Biochemist: A tyrosine sits on a strand in the site we are looking at, offering both an aromatic ring and a hydroxyl. It belongs to our target, a DUF5753 domain-containing protein from Streptosporangiaceae.

The target sequence is: MEQEAHTLHTWQPLIVPGLLQTEDYARAILRGKAGIREHEVEAYVRARMERQAILVRDVPPMLWVVLDEEVLHRLVGDAEIMRRQVERLLSAATSPRIAIQILPRALGVTTGVLGGFVIAQLPGSPDTVYLESALNGHVTNRPEDVEAIHATYDTIRVQAHPQHVSTELIREAEKAWT

Our 70-residue starting minibinder is: SLFEVVPAAAKFILSFDPEGKDAELQEFRKEYKKFEKLYEKNGGKPSPELDELAQRVYNLAERYFKNNFI

Folding the sequences together gives this model.
């Protein structure tokens, strides 16, 4: 009978998506920003951790994630921060509302340098897409843009490992950071 | 257009806080309510004030997606 309120699909070529970041990983990412002050870092981190509460509410969103394999191995902070972050991905993948797939390094998408994106779906509304770019992101609901990003996401997902293989790769990455 | 994307983005973003208790979203909700009121007052027609407000709400929406989903 029932209906789910929200669906998010995301492709992330460089870092773990914010909804799945540990506090220390998020802090390390933000501290790399030029000119940022420590109290700004802490405020940002707190807000990001608070937002993750949507994952455990009564009707959590469906979250479909495809990560480039390099995300599991790109150093952020230090090895322990990475190990805990990769462990967080394993924990998240146990939810029936969260699916994480890994795109193999050997299979690039045709655009190679395409930034991450999010497809945001709310029942009864047109999809909204967020596209990352070199300077700022772009939020759009133009039908042509939405259709193109869906096609790109499908192309990426067709080449990604199935979930059980993807989970094994994440587990191997956690061991590698130990 | 901003007058189309801003309401779509706001509907999605605010659906995560139906009770209006999320402190991170208080500025966004406040600015979006101003946008809705002015948009209706103008009959959906652009004006310098409405365009500036739409841009502010759009910038907040872009930041929300960037900070929370990317």
């Amino acid at each position: 009978m029932e209906q789910e309120a929200h669906t998010l699909h995301t492709w992330q070529p460089l870092i773990v998506p914010g909804l799945l970041q540990t506090e220390d990983y998020a802090r390390a990412i933000l501290r790399g920003k030029a000119g940022i002050r420590e109290h700004e870092v802490e405020a940002y981190v707190r807000a990001r951790m608070e937002r993750q509460a949507i994952l455990v509410r009564d009707v959590p969103p469906m979250l479909w994630v495809v990560l480039d394999e390099e995300v599991l191995h790109r150093l952020v902070g230090d090895a322990e921060i990475m190990r805990r972050q990769v462990e967080r991905l394993l924990s998240a993948a146990t939810s029936p509302r969260i699916a994480i797939q890994i795109l193999p390094r050997a299979l690039g998408v045709t655009t190679g340098v395409l930034g991450g994106f999010v497809i945001a779906q709310l029942p009864g509304s047109p999809d909204t897409v967020y596209l990352e770019s070199a300077l700022n992101g772009h939020v759009t609901n133009r039908p042509e843009d939405v259709e193109a990003i869906h096609a790109t996401y499908d192309t990426i997902r067709v080449q990604a490992h199935p979930q059980h293989v993807s989970t094994e790769l994440i587990r191997e990455a956690e061991k590698a950071w130990t | 257009s901003l007058f189309e994307v801003v309401p779509a983005a706001a509907k999605f973003i605010l659906s995560f806080d139906p009770e209006g208790k999320d402190a991170e979203l208080q500025e966004f909700r406040k600015e979006y309510k101003k946008f809705e009121k002015l948009y209706e007052k103008n009959g959906g027609k652009p004006s310098p004030e409405l365009d500036e407000l739409a841009q502010r709400v759009y910038n907040l929406a872009e930041r929300y997606f960037k900070n929370n989903f990317i």

Structural biologist: That tyrosine is Y130. Every structure and binding effect we discuss comes from prediction, not laboratory measurement. The binder's third helix lies against the target's Y130 and V139, its first helix reaches the target's H6 and L8, and its D22 and E24 form salt bridges with the target's R51.

Biochemist: Each round modifies the best design so far. Are A to Y at position 9 and S to N at position 15 likely to make the binder stickier?

Structural biologist: No, likely far less sticky. In the first helix, A9 grazes the target's T128 and V139, while S15 hydrogen-bonds to the target's H6. The variant has no reliable placement on the target. Tyrosine may need more room than alanine leaves, but either replacement could be responsible.

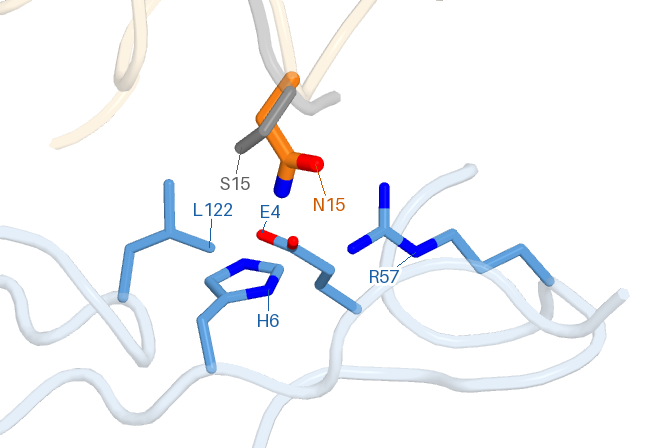
S to N at position 15 with target E4, H6, R57 and L122, showing the old side chain gray, the new one orange and target residues blue. Here and below, any dashes link polar atoms that lie close in one sampled model; the text goes by what most predictions agree on, which may be fewer bonds.

Biochemist: Do E to D at position 24 and E to K at position 62 enhance binding?

Structural biologist: No, predicted binding is essentially unaltered. In the second helix, D24 trades the salt bridge with target R51 for one with R46, near the like-charged E50. In the third, K62 loses glutamate's hydrogen bonds to target Y130 and G137 but still touches V139. Those bonds seem dispensable, and the starting design stays.

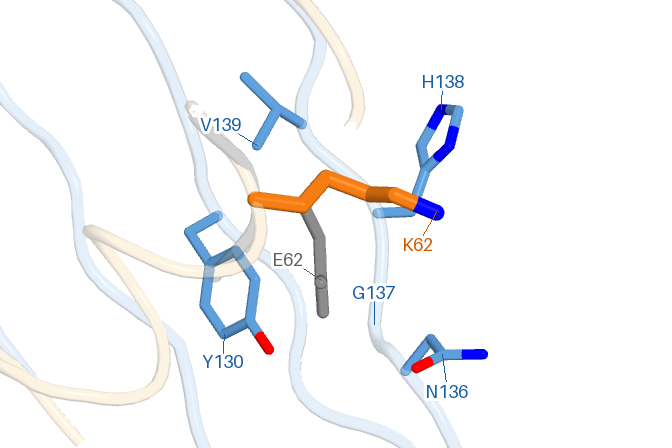
E to K at position 62 with target Y130, N136, G137, H138 and V139.

Biochemist: What do A to I at position 61 and I to M at position 70 do to affinity?

Structural biologist: They raise predicted affinity, and both are carried forward. A61 has no lasting contact, whereas the larger I61 reaches the target's V139. At the binder's tip, M70 keeps isoleucine's contacts with target F117, V118, Y130 and E132, adding G116 and a backbone hydrogen bond to G18. Longer nonpolar side chains plausibly fill space better, though I cannot divide the credit.

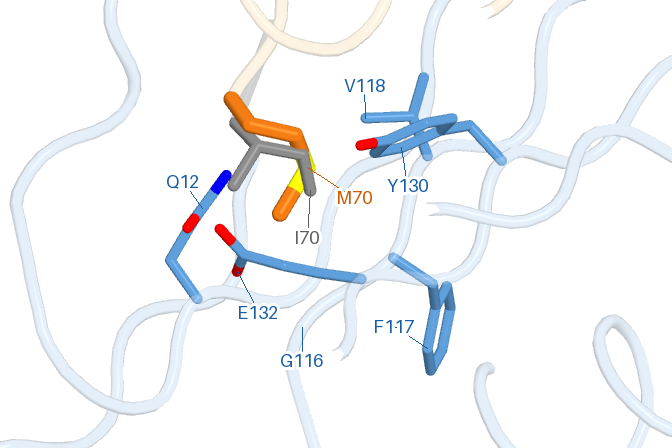
I to M at position 70 with target Q12, G116, F117, V118, Y130 and E132.

Biochemist: Explain what V to F at position 5 and Y to W at position 64 do to binding.

Structural biologist: They impair predicted binding and are dropped. Like valine, F5 touches target V139, T140 and N141, and it adds T128. W64 rests against target R51, as tyrosine does. However, other first-helix contacts with target N141, L122 and P61 disappear, so the extra bulk may shift that helix.

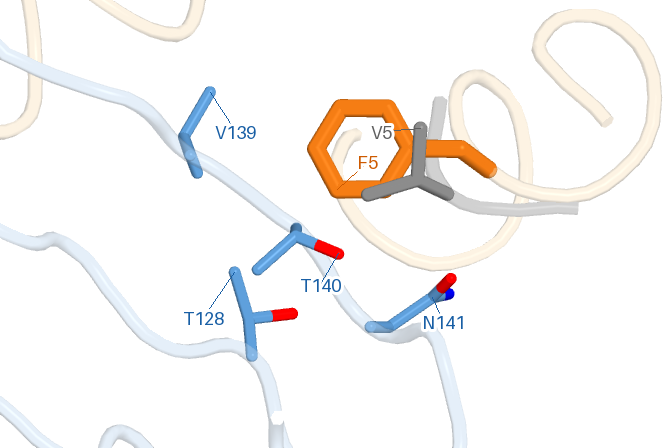
V to F at position 5 with target T128, V139, T140 and N141.

Biochemist: How should F to A at position 12 with F to L at position 16 rank against the best design so far?

Structural biologist: Far below it in predicted binding. The first helix's F12 nestles against target H6, L8, A120 and Q121, whereas alanine only skims the surface. L16 keeps target I54 and finds A5 and R57, but loses phenylalanine's contacts with H6 and P61. Removing both rings probably leaves this largely nonpolar patch poorly covered.

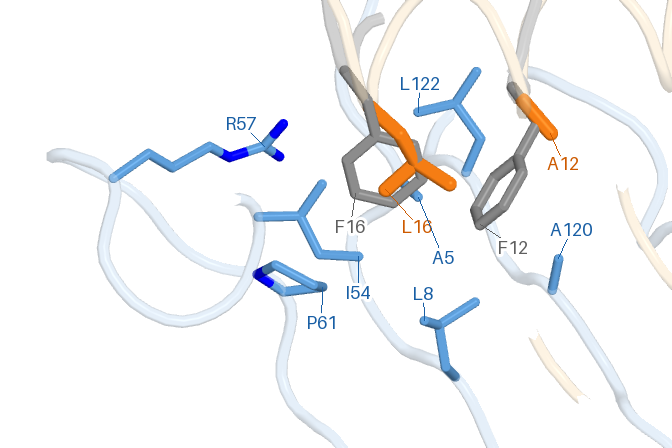
F to A at position 12 and F to L at position 16 with target A5, L8, I54, R57, P61, A120 and L122.

Biochemist: Do A to D at position 9 and M to L at position 70 cost us anything?

Structural biologist: Yes, a great deal of predicted binding is lost. The variant finds no convincing position on the target, so I cannot describe new contacts. Both variants that replace A9 behave this way, suggesting that its spot beside target T128 and V139 suits neither bulk nor charge, although each carries another replacement.

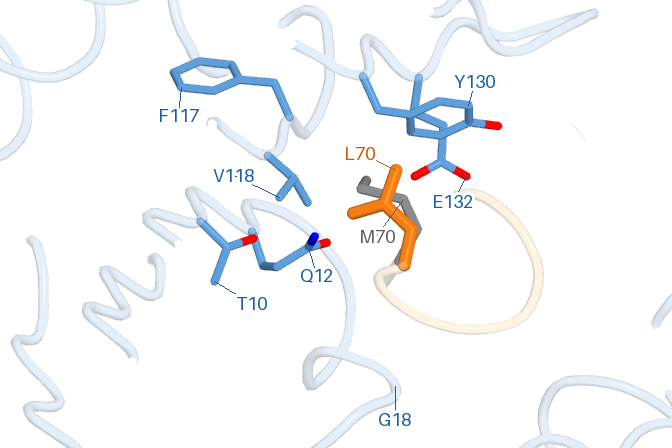
M to L at position 70 with target T10, Q12, G18, F117, V118, Y130 and E132.

Biochemist: Are D to W at position 22 and E to R at position 24 likely to make it stickier?

Structural biologist: No, likely unchanged, and neither is kept. Both salt bridges to target R51 go. W22, in a loop, instead lies against target A53, I54 and R57, while R24 touches E50 but sits near the like-charged R51. New packing may offset the lost charge pairing.

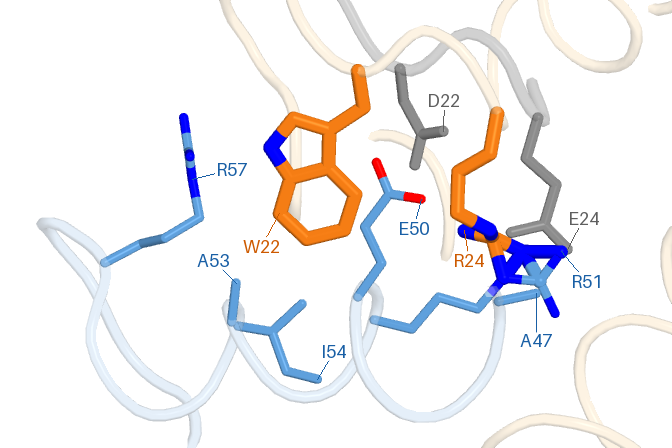
E to R at position 24 and D to W at position 22 with target A47, E50, R51, A53, I54 and R57.

Biochemist: Does P to D at position 18, with M to L at position 70, enhance binding?

Structural biologist: No, it reduces predicted binding. The loop's P18 only brushes target R57, and D18 forms a salt bridge with it. But L70 loses methionine's contact with target F117 and the backbone bond to G18. Branched leucine may fit less well, or the loop may miss proline's rigidity. This variant does dock with L70, which points toward D9 in the earlier collapse.

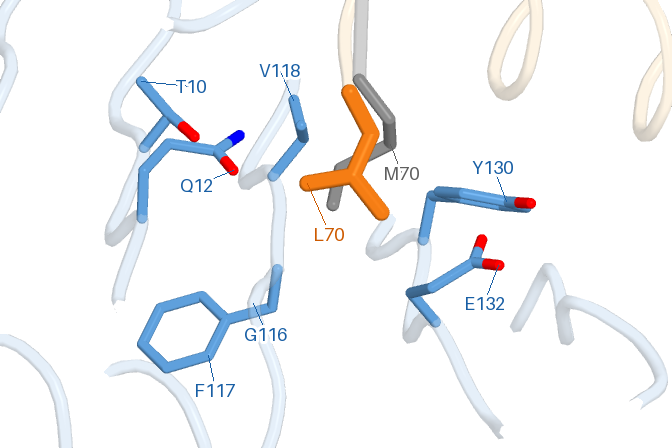
M to L at position 70 with target T10, Q12, G116, F117, V118, Y130 and E132.

Biochemist: What do D to N at position 22 and F to W at position 65 do to affinity?

Structural biologist: They sharply reduce predicted affinity. Neutral N22 loses the salt bridge to target R51. In the third helix, W65 keeps phenylalanine's contacts with target A120 and Y130 and adds V118 and V139, but binder E62 loses its hold on Y130 and V139. Since an earlier variant tolerates losing D22, I suspect crowding by tryptophan.

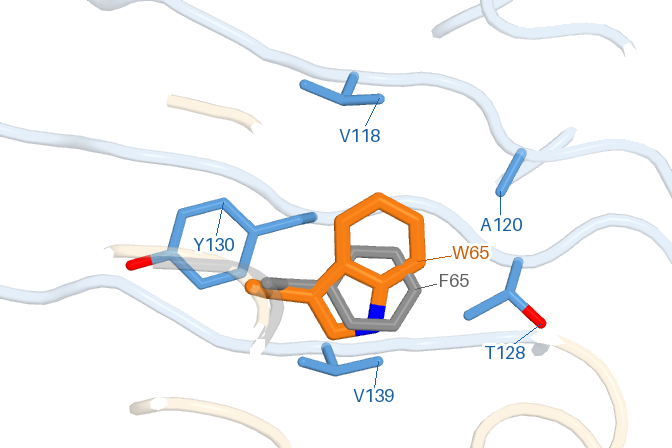
F to W at position 65 with target V118, A120, T128, Y130 and V139.

Biochemist: Explain what F to L at position 28 and F to L at position 69 do.

Structural biologist: They enhance predicted binding, giving a new best design so far. Position 28, in the second helix, has no persistent target contact either way. L69, ending the third helix, keeps target L8 and L19 but gives up V118. Leucine may sit more comfortably among those leucines, but the contacts don't really explain the gain.

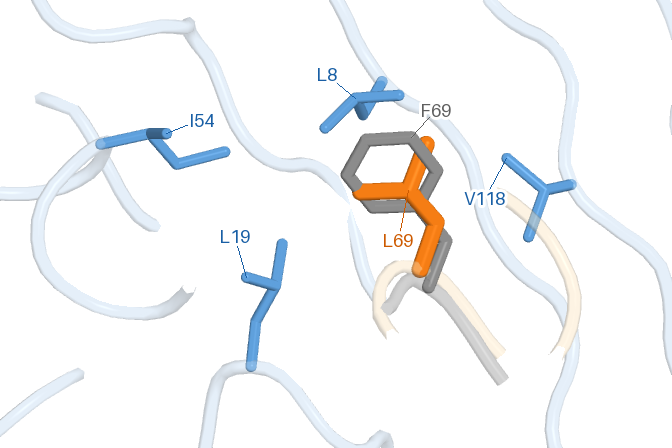
F to L at position 69 with target L8, L19, I54 and V118.

Biochemist: Where does V to A at position 5 with N to D at position 68 rank?

Structural biologist: Below the best design so far in predicted binding. Alanine loses valine's contacts with target V139 and T140 and hardly reaches N141. D68, in the third helix, adds a salt bridge to target R51, which asparagine already touches. The lost packing may outweigh it. With the phenylalanine result, this suggests position 5 prefers a medium size.

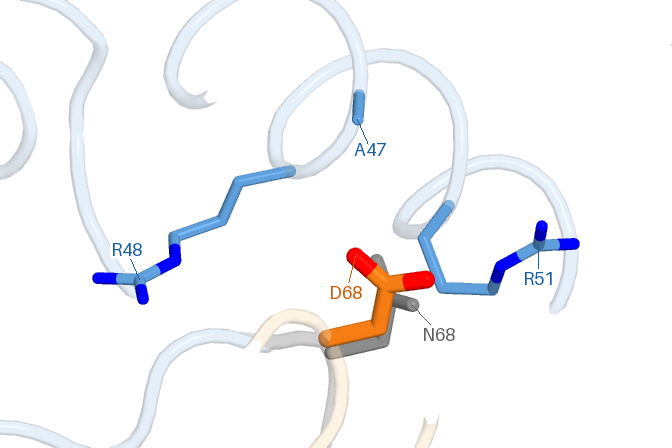
N to D at position 68 with target A47, R48 and R51.

Biochemist: Do K to E at position 11 and K to E at position 66 cost us anything?

Structural biologist: No, predicted binding holds, but neither is adopted. Position 11 only grazes target L122 with either charge. In the third helix, E66 still touches target Y130 and gains a salt bridge to K33, while binder E62 loses contact with Y130. Neither position seems to require a positive charge.

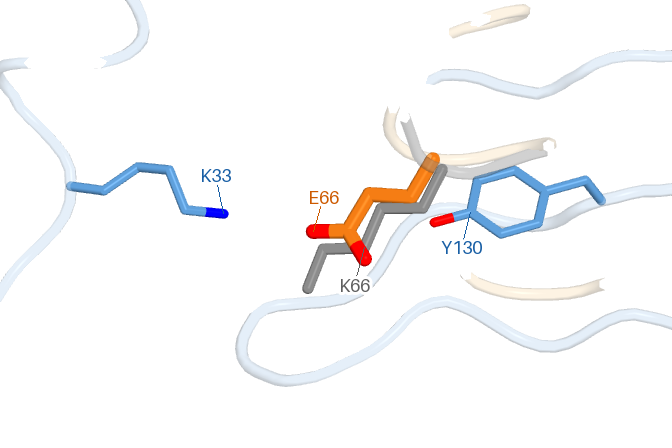
K to E at position 66 with target K33 and Y130.

Biochemist: Are F to Y at position 3 and K to R at position 66 likely to add stickiness?

Structural biologist: No, likely unchanged, so we leave them out. Neither ring at position 3 engages the target steadily. R66 keeps lysine's charge and touches target Y130 more lightly.

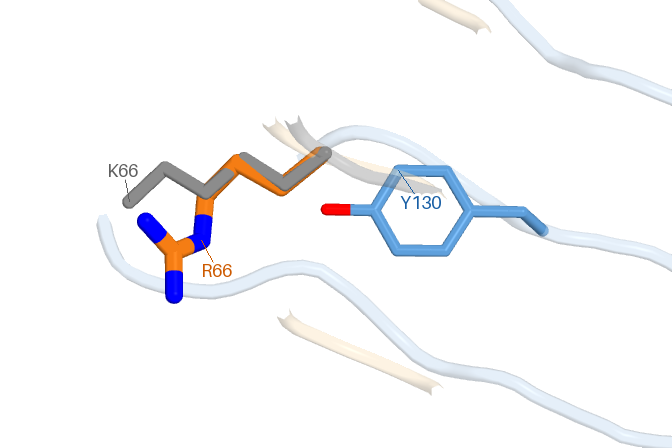
K to R at position 66 with target Y130.

Biochemist: Do E to S at position 4 and E to R at position 62 enhance binding?

Structural biologist: Yes, they enhance predicted binding, and both are kept. S4, early in the first helix, retains the backbone bond to target N141 and adds a side-chain hydrogen bond. R62 leaves target Y130, hydrogen-bonds to N136 and lies along G137 and V139. Binder K66 also gains a salt bridge to target E132. The earlier lysine variant brings no gain, so if position 62 contributes, arginine's reach and hydrogen bonding probably matter more than charge alone.

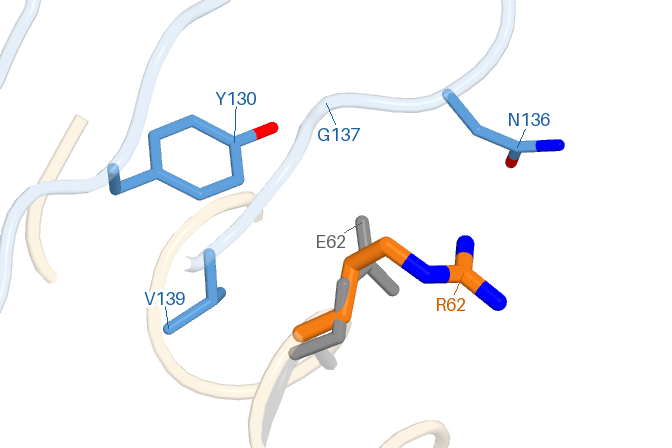
E to R at position 62 with target Y130, N136, G137 and V139.

Biochemist: What do N to L at position 42 and K to R at position 66 do to affinity?

Structural biologist: They leave predicted affinity about where it is, and are not retained. Position 42, in the second helix, has no regular target contact before or after. R66 still touches target Y130, but loses the E132 salt bridge and approaches the like-charged K33.

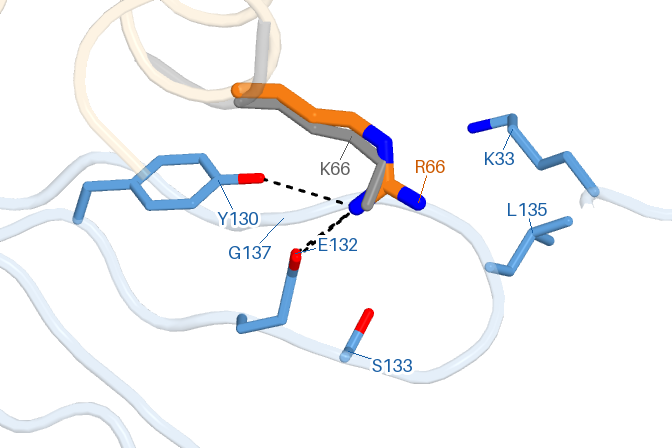
K to R at position 66 with target K33, Y130, E132, S133, L135 and G137.

Biochemist: Explain what K to R at position 11 and K to R at position 66 do.

Structural biologist: They leave predicted binding roughly unchanged, and both lysines stay. R11 skims more of the target, from L122 to S125, without gripping it. R66 again keeps target Y130 and loses E132, so that salt bridge seems to add little.

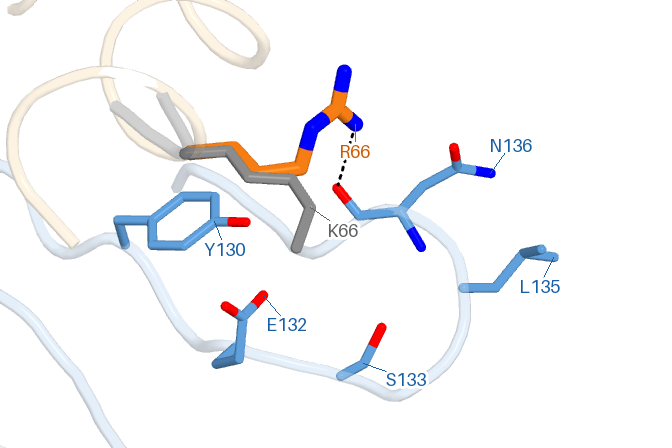
K to R at position 66 with target Y130, E132, S133, L135 and N136.

Biochemist: Which design is best overall?

Structural biologist: The one that gains S4, L28, I61, R62, L69 and M70. It is predicted to bind far better than the start, with a confidently modelled interface.

Its sequence is: SLFSVVPAAAKFILSFDPEGKDAELQELRKEYKKFEKLYEKNGGKPSPELDELAQRVYNLIRRYFKNNLM

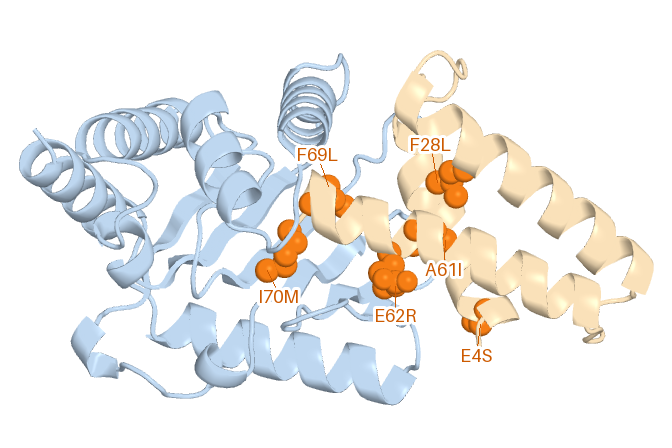
The final complex, with the target pale blue, the binder pale orange and side chains that differ from the start as orange spheres.

Biochemist: So what does this target want from a binder?

Structural biologist: The predictions favor well-fitted nonpolar side chains, though paired replacements make individual preferences tentative. Binder F12 and F16 cover the target's H6, L8, I54 and P61, and F65 lies against A120 and Y130. Medium-sized V5 and I61 meet target V139, L69 meets L8 and L19, and flexible M70 reaches F117 and Y130. Around these, the predictions favor hydrogen-bonding S4 and R62, facing target N141 and N136.

They argue against bulk or charge at binder position 9, shrinking positions 12 and 16 together, growing or shrinking position 5, and probably tryptophan at 65 or leucine at 70. Binder positions 11, 24 and 66 look tolerant, and an added salt bridge is no guarantee of better predicted binding.